Designing a nanobody against adenosylcobinamide amidohydrolase

The target is adenosylcobinamide amidohydrolase from Thermoproteus, or possibly one domain of it. The site consists of its N-terminal strand and neighboring strands, loops and a helix end. All structures and binding effects here are computed rather than measured, and may be mistaken.

Target sequence: MTLFVLDLGRDLSALGNVVLGGFGRVRYVVFKQVDRYVEDFELYARALLEGLGITNRAAIFFTAVDISSMRHVEGRLVELYATVGLANPACIGDRPTGGAHTVNILVVSKTALSSRGLLDLYRTAAEAKAATLTARGLCGGKPSLGTVSDAVLVAAPPGDAHYAGAATEVGAEASFLIYEILNK

Starting nanobody: EVQLVESGGGLVQPGGSLRLSCAASGRIFSASYSGWYRQAPGKGRELVAGIFRGDGNTGYADSVKGRFTISRDNAKNTLYLQMNSLRPEDTAVYYCAFPVGRYFILGGDEYFYWGQGTLVTVSS

A model of the two together, with the target as the first chain:
Amino acid sequence: MTLFVLDLGRDLSALGNVVLGGFGRVRYVVFKQVDRYVEDFELYARALLEGLGITNRAAIFFTAVDISSMRHVEGRLVELYATVGLANPACIGDRPTGGAHTVNILVVSKTALSSRGLLDLYRTAAEAKAATLTARGLCGGKPSLGTVSDAVLVAAPPGDAHYAGAATEVGAEASFLIYEILNK
Amino acid sequence: EVQLVESGGGLVQPGGSLRLSCAASGRIFSASYSGWYRQAPGKGRELVAGIFRGDGNTGYADSVKGRFTISRDNAKNTLYLQMNSLRPEDTAVYYCAFPVGRYFILGGDEYFYWGQGTLVTVSS
């Protein structure tokens, strides 16, 4: 049994490169540990979410990382959840292959954001991930994008704030907490 | 501080019906999700059916879809499982469960408050 389920408490606007639930409104976020080959992750994800009764209200990450090792950081404006597997780095200049070890990051903003703000938060989170893993030497002096098949999901209440970069309070906190959670 | 009491189990013939009840304290019943689990001898607990408090969305294990119905009565703080067309393989101890917090791991017993269980035996 390898399924982590988080209730966000209300429907949030979400954006991310997860298998399902990366575009739209999300109440639940699921992390599913996968120990074996899955031919069609989207079909598998739909079946799992249907069994829980949350298909149209959930986003789902897949990870080879032990779910019990989930990392969690709560800040003033941002809450993070991550599974971190670093065995298969994605180094700029190389063509990595295979492997189910991934970095998966959920960023939950307490600050309300417009669609543009949510996209900006996603960009900020992805940049912080890559910068942190590069600084950790994941690729031995080469810049790193992270690992093969990383996923990031950002979620926020809908609102009017259009920016979430390093110059904003929410973006500054998100990038710092991503730095912290990836250096644990 | 937590009370969950299952009832309604018993011996029933194949094809029969039972209705399980789970009475919970108001604080426990206020959780956004709740479910019925079962454990056959020598096996782990498995999710049978789940229901969300707010919108009433339900989910079912494939083995019980179309035969079992989960429901809740908020006035009585009671969770129900209506079991129809029972089969010998439905024989198990049935538990209701409510999450302790905002998240849970399925199969992680420590993330739930559990009742004592009620035995359902389906046999000729």
């Amino acid at each position: 049994m390898t399924l982590f389920v988080l209730d966000l408490g209300r429907d949030l606007s979400a954006l991310g490169n997860v298998v399902l639930g990366g575009f739209g409104r999300v109440r639940y976020v699921v992390f599913k540990q996968v120990d074996r080959y899955v031919e069609d992750f989207e079909l598998y994800a739909r079946a799992l979410l249907e069994g829980l009764g949350i298909t149209n209200r959930a986003a789902i990450f897949f990870t080879a990382v032990d779910i019990s090792s989930m990392r969690h950081v709560e800040g003033r404006l941002v809450e993070l959840y991550a599974t971190v597997g670093l065995a298969n780095p994605a180094c700029i200049g190389d063509r990595p292959t295979g492997g189910a070890h991934t970095v998966n990051i959920l960023v939950v903003s307490k600050t309300a954001l417009s669609s543009r703000g949510l996209l900006d938060l996603y960009r900020t989170a992805a940049e912080a991930k890559a910068a942190t893993l590069t600084a950790r030497g994941l690729c031995g002096g080469k810049p790193s994008l992270g690992t093969v098949s990383d996923a990031v999901l950002v979620a926020a209440p809908p609102g009017d704030a259009h920016y979430a970069g390093a110059a904003t309070e929410v973006g500054a906190e998100a990038s710092f907490l991503i730095y912290e959670i990836l250096n644990k | 501080e937590v009370q969950l009491v299952e009832s309604g189990g018993g011996l029933v013939q194949p094809g029969g019906s039972l209705r399980l009840s789970c009475a919970a304290s108001g604080r426990i019943f206020s959780a956004s999700y709740s479910g019925w689990y079962r454990q056959a001898p020598g096996k782990g607990r498995e999710l049978v059916a789940g229901i969300f408090r707010g919108d009433g969305n339900t989910g079912y294990a494939d083995s019980v879809k179309g035969r079992f119905t989960i429901s809740r009565d908020n006035a009585k703080n009671t969770l129900y499982l209506q079991m129809n067309s029972l089969r010998p393989e439905d024989t198990a101890v049935y538990y209701c469960a409510f999450p302790v917090g905002r998240y849970f791991i399925l199969g992680g017993d420590e993330y739930f408050y559990w009742g004592q269980g009620t035995l359902v035996t389906v046999s000729s």

Numbering is sequential along each chain, with no antibody scheme applied.

Initially, the binder's CDR3 loop runs alongside the target's first strand, with Arg102, Phe104 and Leu106 making backbone hydrogen bonds to target Asp7, Val5 and Leu3, respectively. Binder Ser32 in CDR1 and Phe52 and Asp55 in CDR2 also make contact. Each trial makes substitutions in the baseline, the best binder so far.

1. Problem: Rank Ser32→Asn, Tyr33→Leu and Leu106→Tyr together against the baseline: which binds more strongly? Solution: The baseline is predicted to, and the variant has no reliable pose. In the baseline, Ser32 hydrogen-bonds to target Asp7, Tyr33 makes no steady contact, and Leu106 rests against target Leu3. A bulky tyrosine may fit poorly beside the strand, but the three effects cannot be separated.

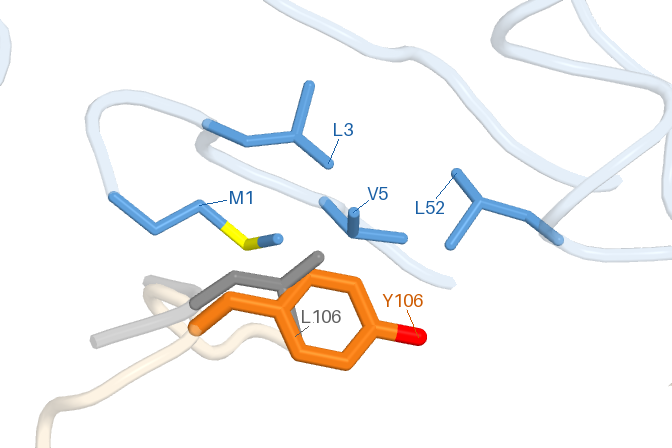
Leu106→Tyr near target Met1, Leu3, Val5 and Leu52, with the old side chain gray, the new one orange and the target's residues blue. In every panel, a dashed line is a polar contact in that particular model; only those that persist from model to model count as bonds in the text.

2. Problem: Would you keep or drop the variant with Tyr33→Leu, Tyr103→Asp and Ile105→Val? Solution: Drop it; predicted binding suffers greatly, and no convincing complex emerges. In CDR3, Tyr103 lies against target Phe4 and Leu6, and Ile105 against Phe4 and Ile67. Putting a charge on this hydrophobic patch while shortening a second side chain plausibly costs much of the packing.

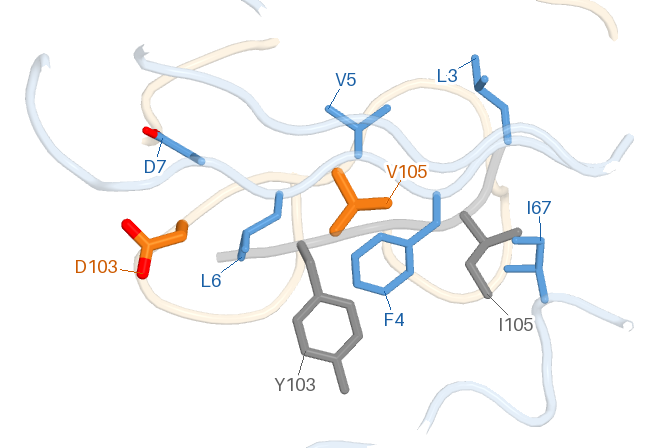
Ile105→Val and Tyr103→Asp, laid onto the baseline pose, near target Phe4, Leu6 and Ile67.

3. Problem: Do Phe52→Leu, Tyr103→Val and Ile105→Arg together weaken binding? Solution: Yes, by prediction they do, leaving the pose uncertain. The Phe52 ring normally meets target Tyr28, Leu52 and Ile54. The variant gives up that ring and the one at 103, and brings a charge toward target Phe4 and Ile67. Any of these could be responsible.

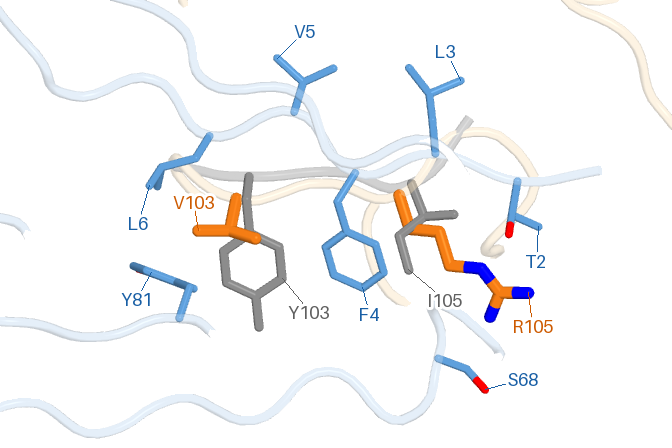
Ile105→Arg and Tyr103→Val near target Phe4, Leu6, Ser68 and Tyr81.

4. Problem: Which binds more strongly, the baseline or a variant with Ser32→Thr, Asn57→Tyr and Gly59→Arg? Solution: The baseline, by a wide predicted margin; the variant cannot be placed with confidence. In CDR2, Asn57 only grazes target Gly53, and Gly59 skims the stretch from Glu50 to Gly53. Large side chains may lack room here, though threonine could also disturb the hydrogen bond to target Asp7.

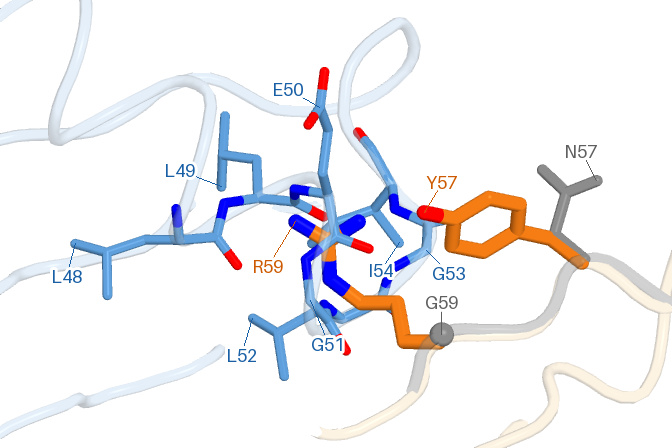
Asn57→Tyr and Gly59→Arg, laid onto the baseline pose, beside target Glu50, Gly51, Leu52 and Gly53.

5. Problem: Would you keep Arg102→Phe or drop it? Solution: Drop it; computed binding suffers, and the pose becomes doubtful. Besides its backbone bond, Arg102 leans on target Leu6 and forms a salt bridge with Glu79. Phenylalanine offers hydrophobic surface but no charge, which suggests that pairing with the glutamate matters.

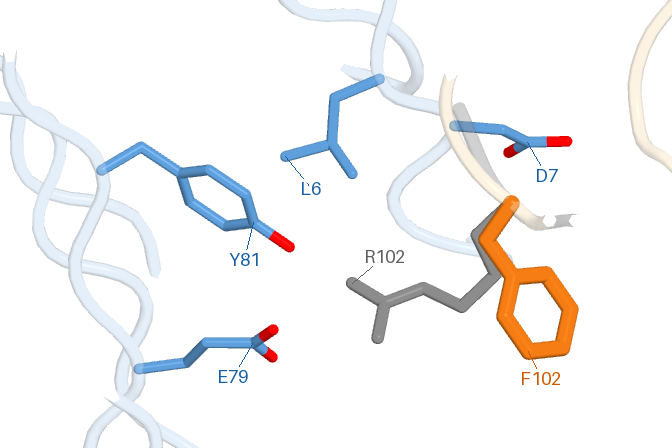
Arg102→Phe near target Leu6, Asp7, Glu79 and Tyr81.

6. Problem: Does combining Asp55→Ser, Gly59→Arg and Phe104→Trp weaken binding? Solution: Yes, the predicted loss is large, with no dependable pose. Serine cannot reproduce the salt bridge from Asp55 to target Arg57, and tryptophan may be too big where Phe104 sits on target Val5. Gly59→Arg also appears in trial 4, making it a suspect without proving its role.

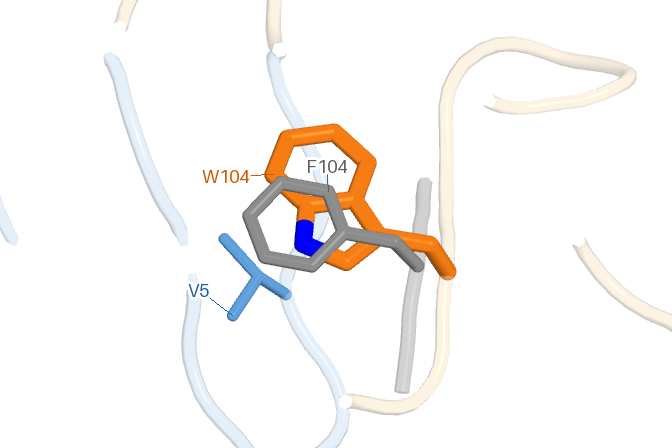
Phe104→Trp beside target Val5.

7. Problem: Rank Leu106→Ser against the baseline: which binds more strongly? Solution: The baseline is predicted to be stronger, and the variant's placement is unresolved. Serine retains the backbone atoms that bond to target Leu3, but is too small and polar to replace leucine's packing on it. Backbone pairing alone seems insufficient.

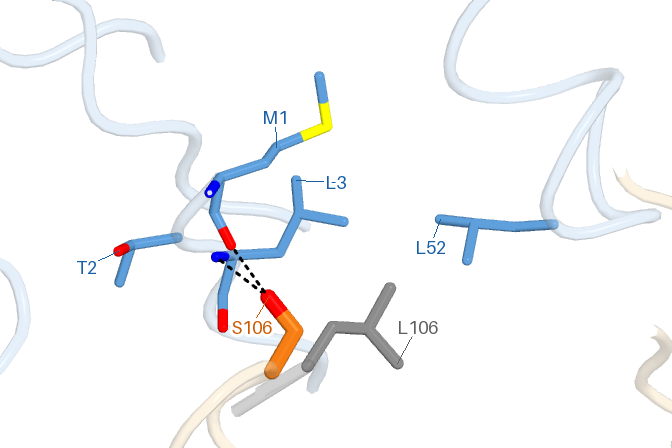
Leu106→Ser near target Met1, Thr2, Leu3 and Leu52.

8. Problem: Is Leu106→Gly one to keep or drop? Solution: Drop it; predicted binding falls sharply, and no trustworthy pose remains. Glycine removes the side chain that covers target Leu3. It also makes the backbone more flexible, which could raise the cost of holding CDR3 as a strand and explain a greater loss than with serine.

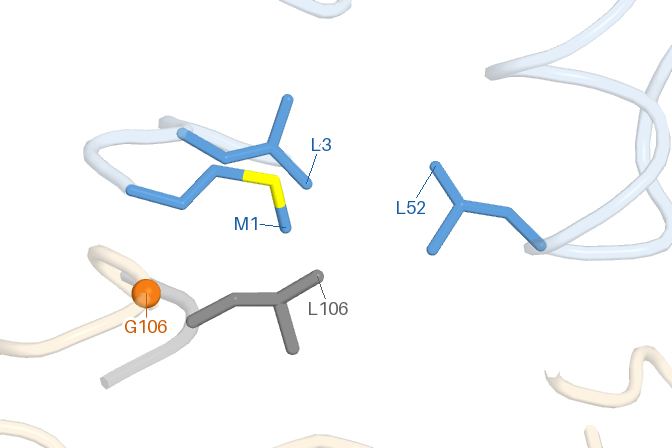
Leu106→Gly near target Met1, Leu3 and Leu52.

9. Problem: Does Ile105→Asn weaken binding? Solution: Yes, it is predicted to, and the complex is no longer well defined. Asparagine is close to isoleucine in size, but its amide needs hydrogen-bond partners that the side chains of target Phe4 and Ile67 cannot supply. This position appears to need hydrophobic character.

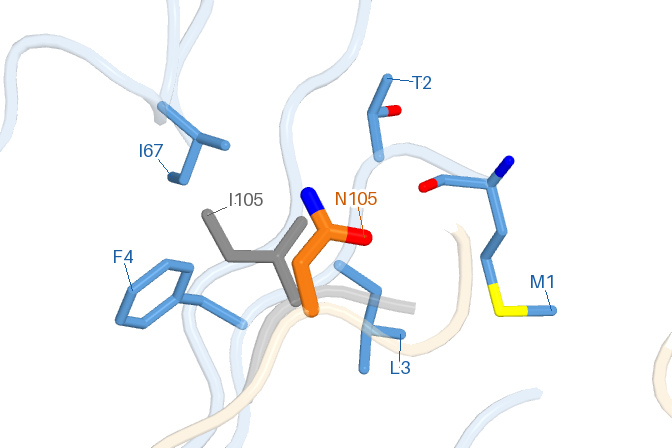
Ile105→Asn near target Met1, Leu3, Phe4 and Ile67.

10. Problem: How does a variant with Ser32→Tyr, Arg102→Lys and Tyr103→Val rank against the baseline? Solution: The baseline binds more strongly in the prediction, and the variant lacks a clear pose. Lysine preserves the charge that faces target Glu79. Likelier causes are crowding by tyrosine near target Asp7 or the loss of the ring that covers target Phe4 and Leu6.

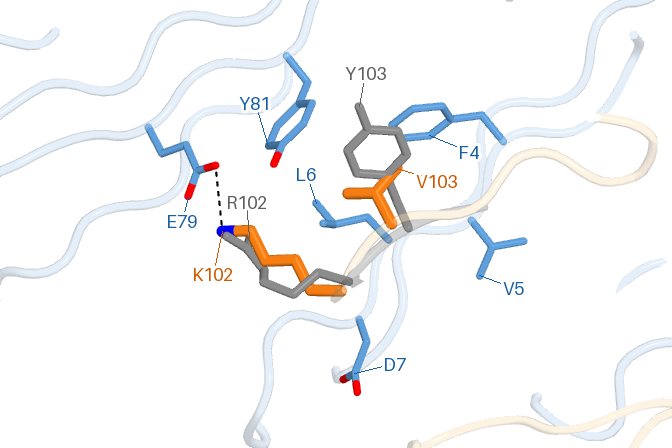
Arg102→Lys and Tyr103→Val near target Phe4, Leu6, Glu79 and Tyr81.

11. Problem: Would you keep or drop Ser32→Asn, Tyr33→Val and Arg102→Lys as a set? Solution: Either way; predicted binding hardly shifts, so the baseline stays. Lys102 reproduces arginine's contacts with target Leu6, Asp7 and Glu79, supporting the idea that positive charge is what counts. Asn32 loses the hydrogen bond and only brushes target Asp7, Arg27 and Tyr28, while Val33, like the tyrosine before it, makes no steady contact. The Ser32 bond therefore looks dispensable.

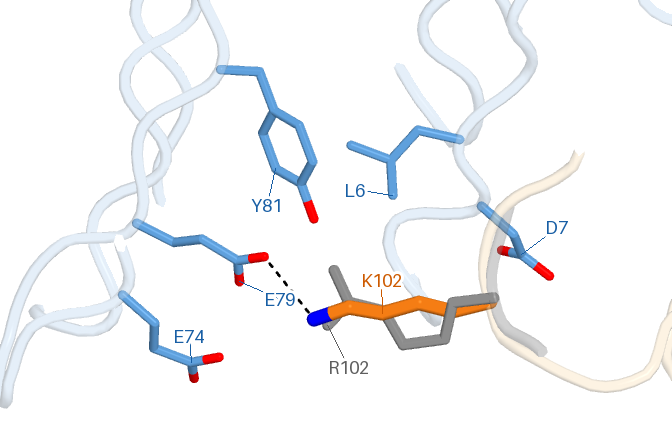
Arg102→Lys near target Leu6, Asp7, Glu79 and Tyr81.

12. Problem: Does Phe52→Trp weaken binding? Solution: No, it greatly strengthens predicted binding, and this variant becomes the baseline. The larger ring still meets target Tyr28 and Ile54 and now reaches Val5. Packing against target Leu52 gives way to a hydrogen bond with its backbone, presumably from the indole NH, a donor that phenylalanine lacks. Elsewhere, binder framework Lys65 gains a salt bridge with target Glu50. Fuller packing and the added polar contacts probably account for the gain.

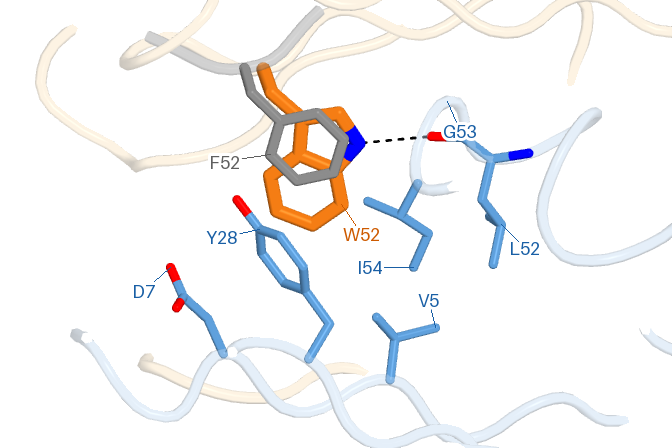
Phe52→Trp among target Val5, Asp7, Tyr28, Leu52, Gly53 and Ile54.

13. Problem: Rank Ile28→Thr, Pro99→Ala and Gly101→Lys together against the baseline: which binds more strongly? Solution: The variant is predicted to be stronger, and all three substitutions carry forward. None of these positions, 28 in CDR1 or 99 and 101 in CDR3, steadily touches the target before or after. Instead, binder Asp55 gains a hydrogen bond to target Tyr28, Asn57 one to the Gly53 backbone, and Tyr60 a backbone bond with Gly51, while Ile105 loses its packing on Phe4. The loops may settle differently, but no single substitution can be credited.

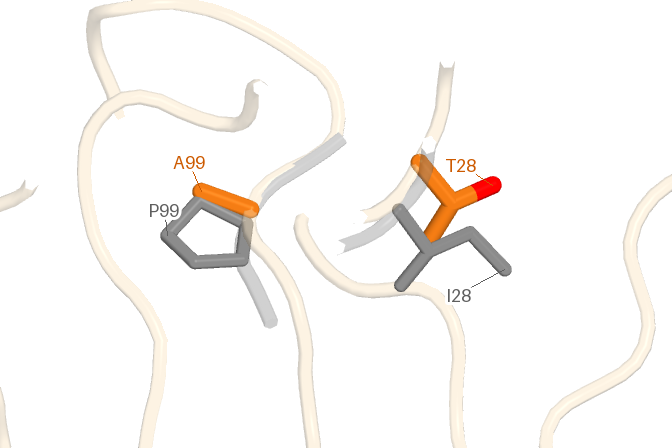
Ile28→Thr and Pro99→Ala, with no target residue close enough to draw.

14. Problem: Would you keep Gly108→Pro or drop it? Solution: Drop it; modelled binding suffers badly. Gly108 in CDR3 just brushes target Met1, and proline makes no steady contact. Binder Ile105 regains target Phe4 but loses Ser68, Leu106 loses its baseline contact with target Leu52, and the Lys65 salt bridge disappears. Proline's restricted backbone may force a loop shape that shifts the wider interface.

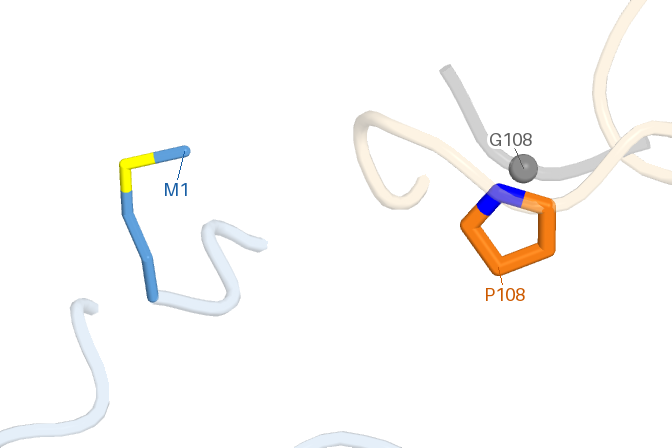
Gly108→Pro near target Met1.

15. Problem: Do Gly54→Ala, Asp55→Leu and Gly107→Val together weaken binding? Solution: Yes, severely in the prediction, and no credible pose is found. Leucine can make neither the Asp55 salt bridge to target Arg57 nor its hydrogen bond to Tyr28. Gly54 and Gly107 have only glancing contact with target Arg27 and Met1, respectively, but replacing them could strain their loops, so the blame cannot be assigned.

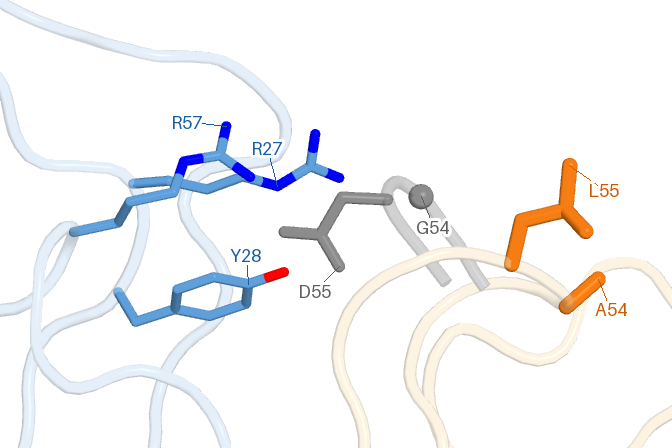
Asp55→Leu and Gly54→Ala, laid onto the baseline pose, near target Arg27, Tyr28 and Arg57.

16. Problem: Which binds more strongly, the baseline or a variant with Ser32→Pro, Gly54→Ser and Leu106→Val? Solution: The variant appears stronger in the model and becomes the baseline. Ser54 hydrogen-bonds to target Tyr28, where glycine only grazed Arg27, and Trp52 adds packing on target Gly53. Val106 loses target Leu52 but keeps both packing and backbone bonding with Leu3; its branched side chain generally suits strands. Pro32 merely brushes target Asp7, against which serine rested. The Asp55 and Asn57 hydrogen bonds and the Ile105 contact with target Ser68 are lost, so the gain reflects a trade whose parts are not tested separately.

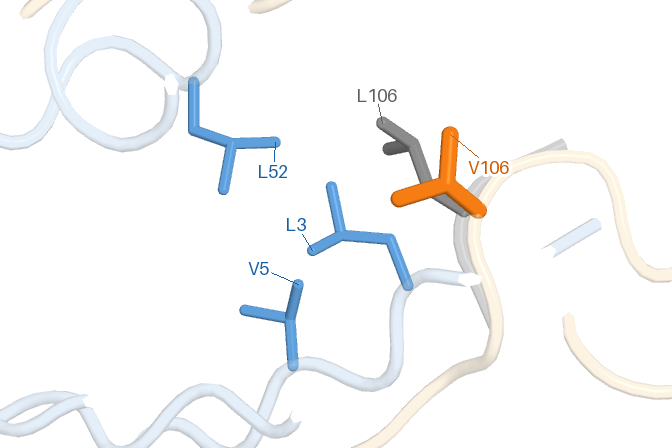
Leu106→Val near target Leu3, Val5 and Leu52.

17. Problem: Would you keep or drop the variant with Tyr33→Lys, Asn57→Trp and Tyr103→Trp? Solution: Drop it; predicted binding deteriorates greatly, and the pose is unreliable. Tyr103 now nestles among target Phe4, Leu6, His72 and Tyr81, where tryptophan may not fit. Tyr33 lightly touches target Leu52, and Asn57 skims Gly53 and Thr55, so added charge or bulk at those positions could also contribute.

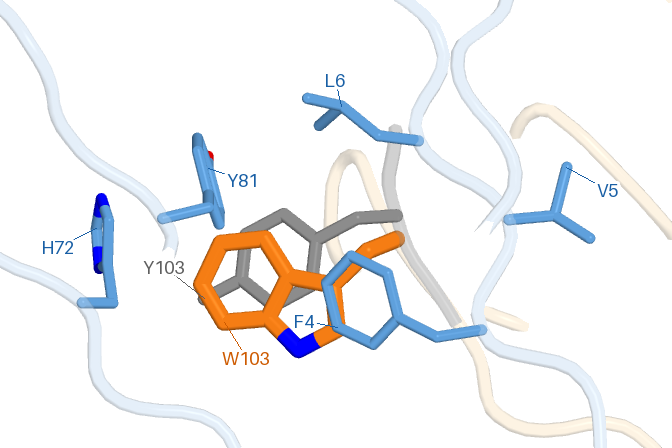
Tyr103→Trp near target Phe4, Leu6, His72 and Tyr81.

The best design overall comes from trial 16. It carries Ile28→Thr, Ser32→Pro, Phe52→Trp, Gly54→Ser, Pro99→Ala, Gly101→Lys and Leu106→Val, and is predicted to bind far more strongly than the start, with a confidently modelled interface.

Final nanobody: EVQLVESGGGLVQPGGSLRLSCAASGRTFSAPYSGWYRQAPGKGRELVAGIWRSDGNTGYADSVKGRFTISRDNAKNTLYLQMNSLRPEDTAVYYCAFAVKRYFIVGGDEYFYWGQGTLVTVSS

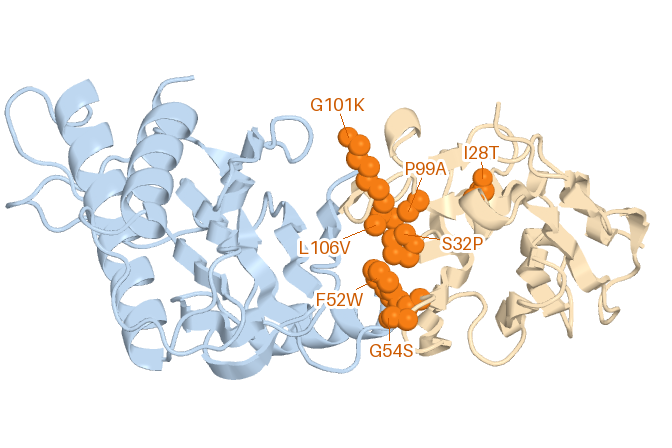
The whole final complex, with the target pale blue, the binder pale orange and the side chains that differ from the start as orange spheres.

What does this target want from a binder? The predictions favor a CDR3 that pairs with the backbone of target Leu3, Val5 and Asp7 and covers the hydrophobic surface around them. That means a positive charge at binder 102 for target Glu79, tyrosine at 103 for Phe4, Leu6, His72 and Tyr81, and phenylalanine at 104 for Val5. Aliphatic side chains complete the strand: isoleucine at 105 for target Met1, Phe4 and Ile67, and valine or leucine at 106 for Leu3.

In CDR2, the predictions favor tryptophan at 52, the clearest single gain, which combines broad packing with a hydrogen bond to the target's Leu52 backbone. Around it, binder Ser54 bonds to target Tyr28, Asp55 pairs with Arg57, and framework Lys65 pairs with Glu50.

The predictions disfavor an uncharged ring at binder 102, a polar side chain at 105, serine or glycine at 106, and proline at 108. Bulky residues at 57 and 59, and replacements of Asp55, Tyr103 or Phe104, also look risky, although these are tested only in combinations.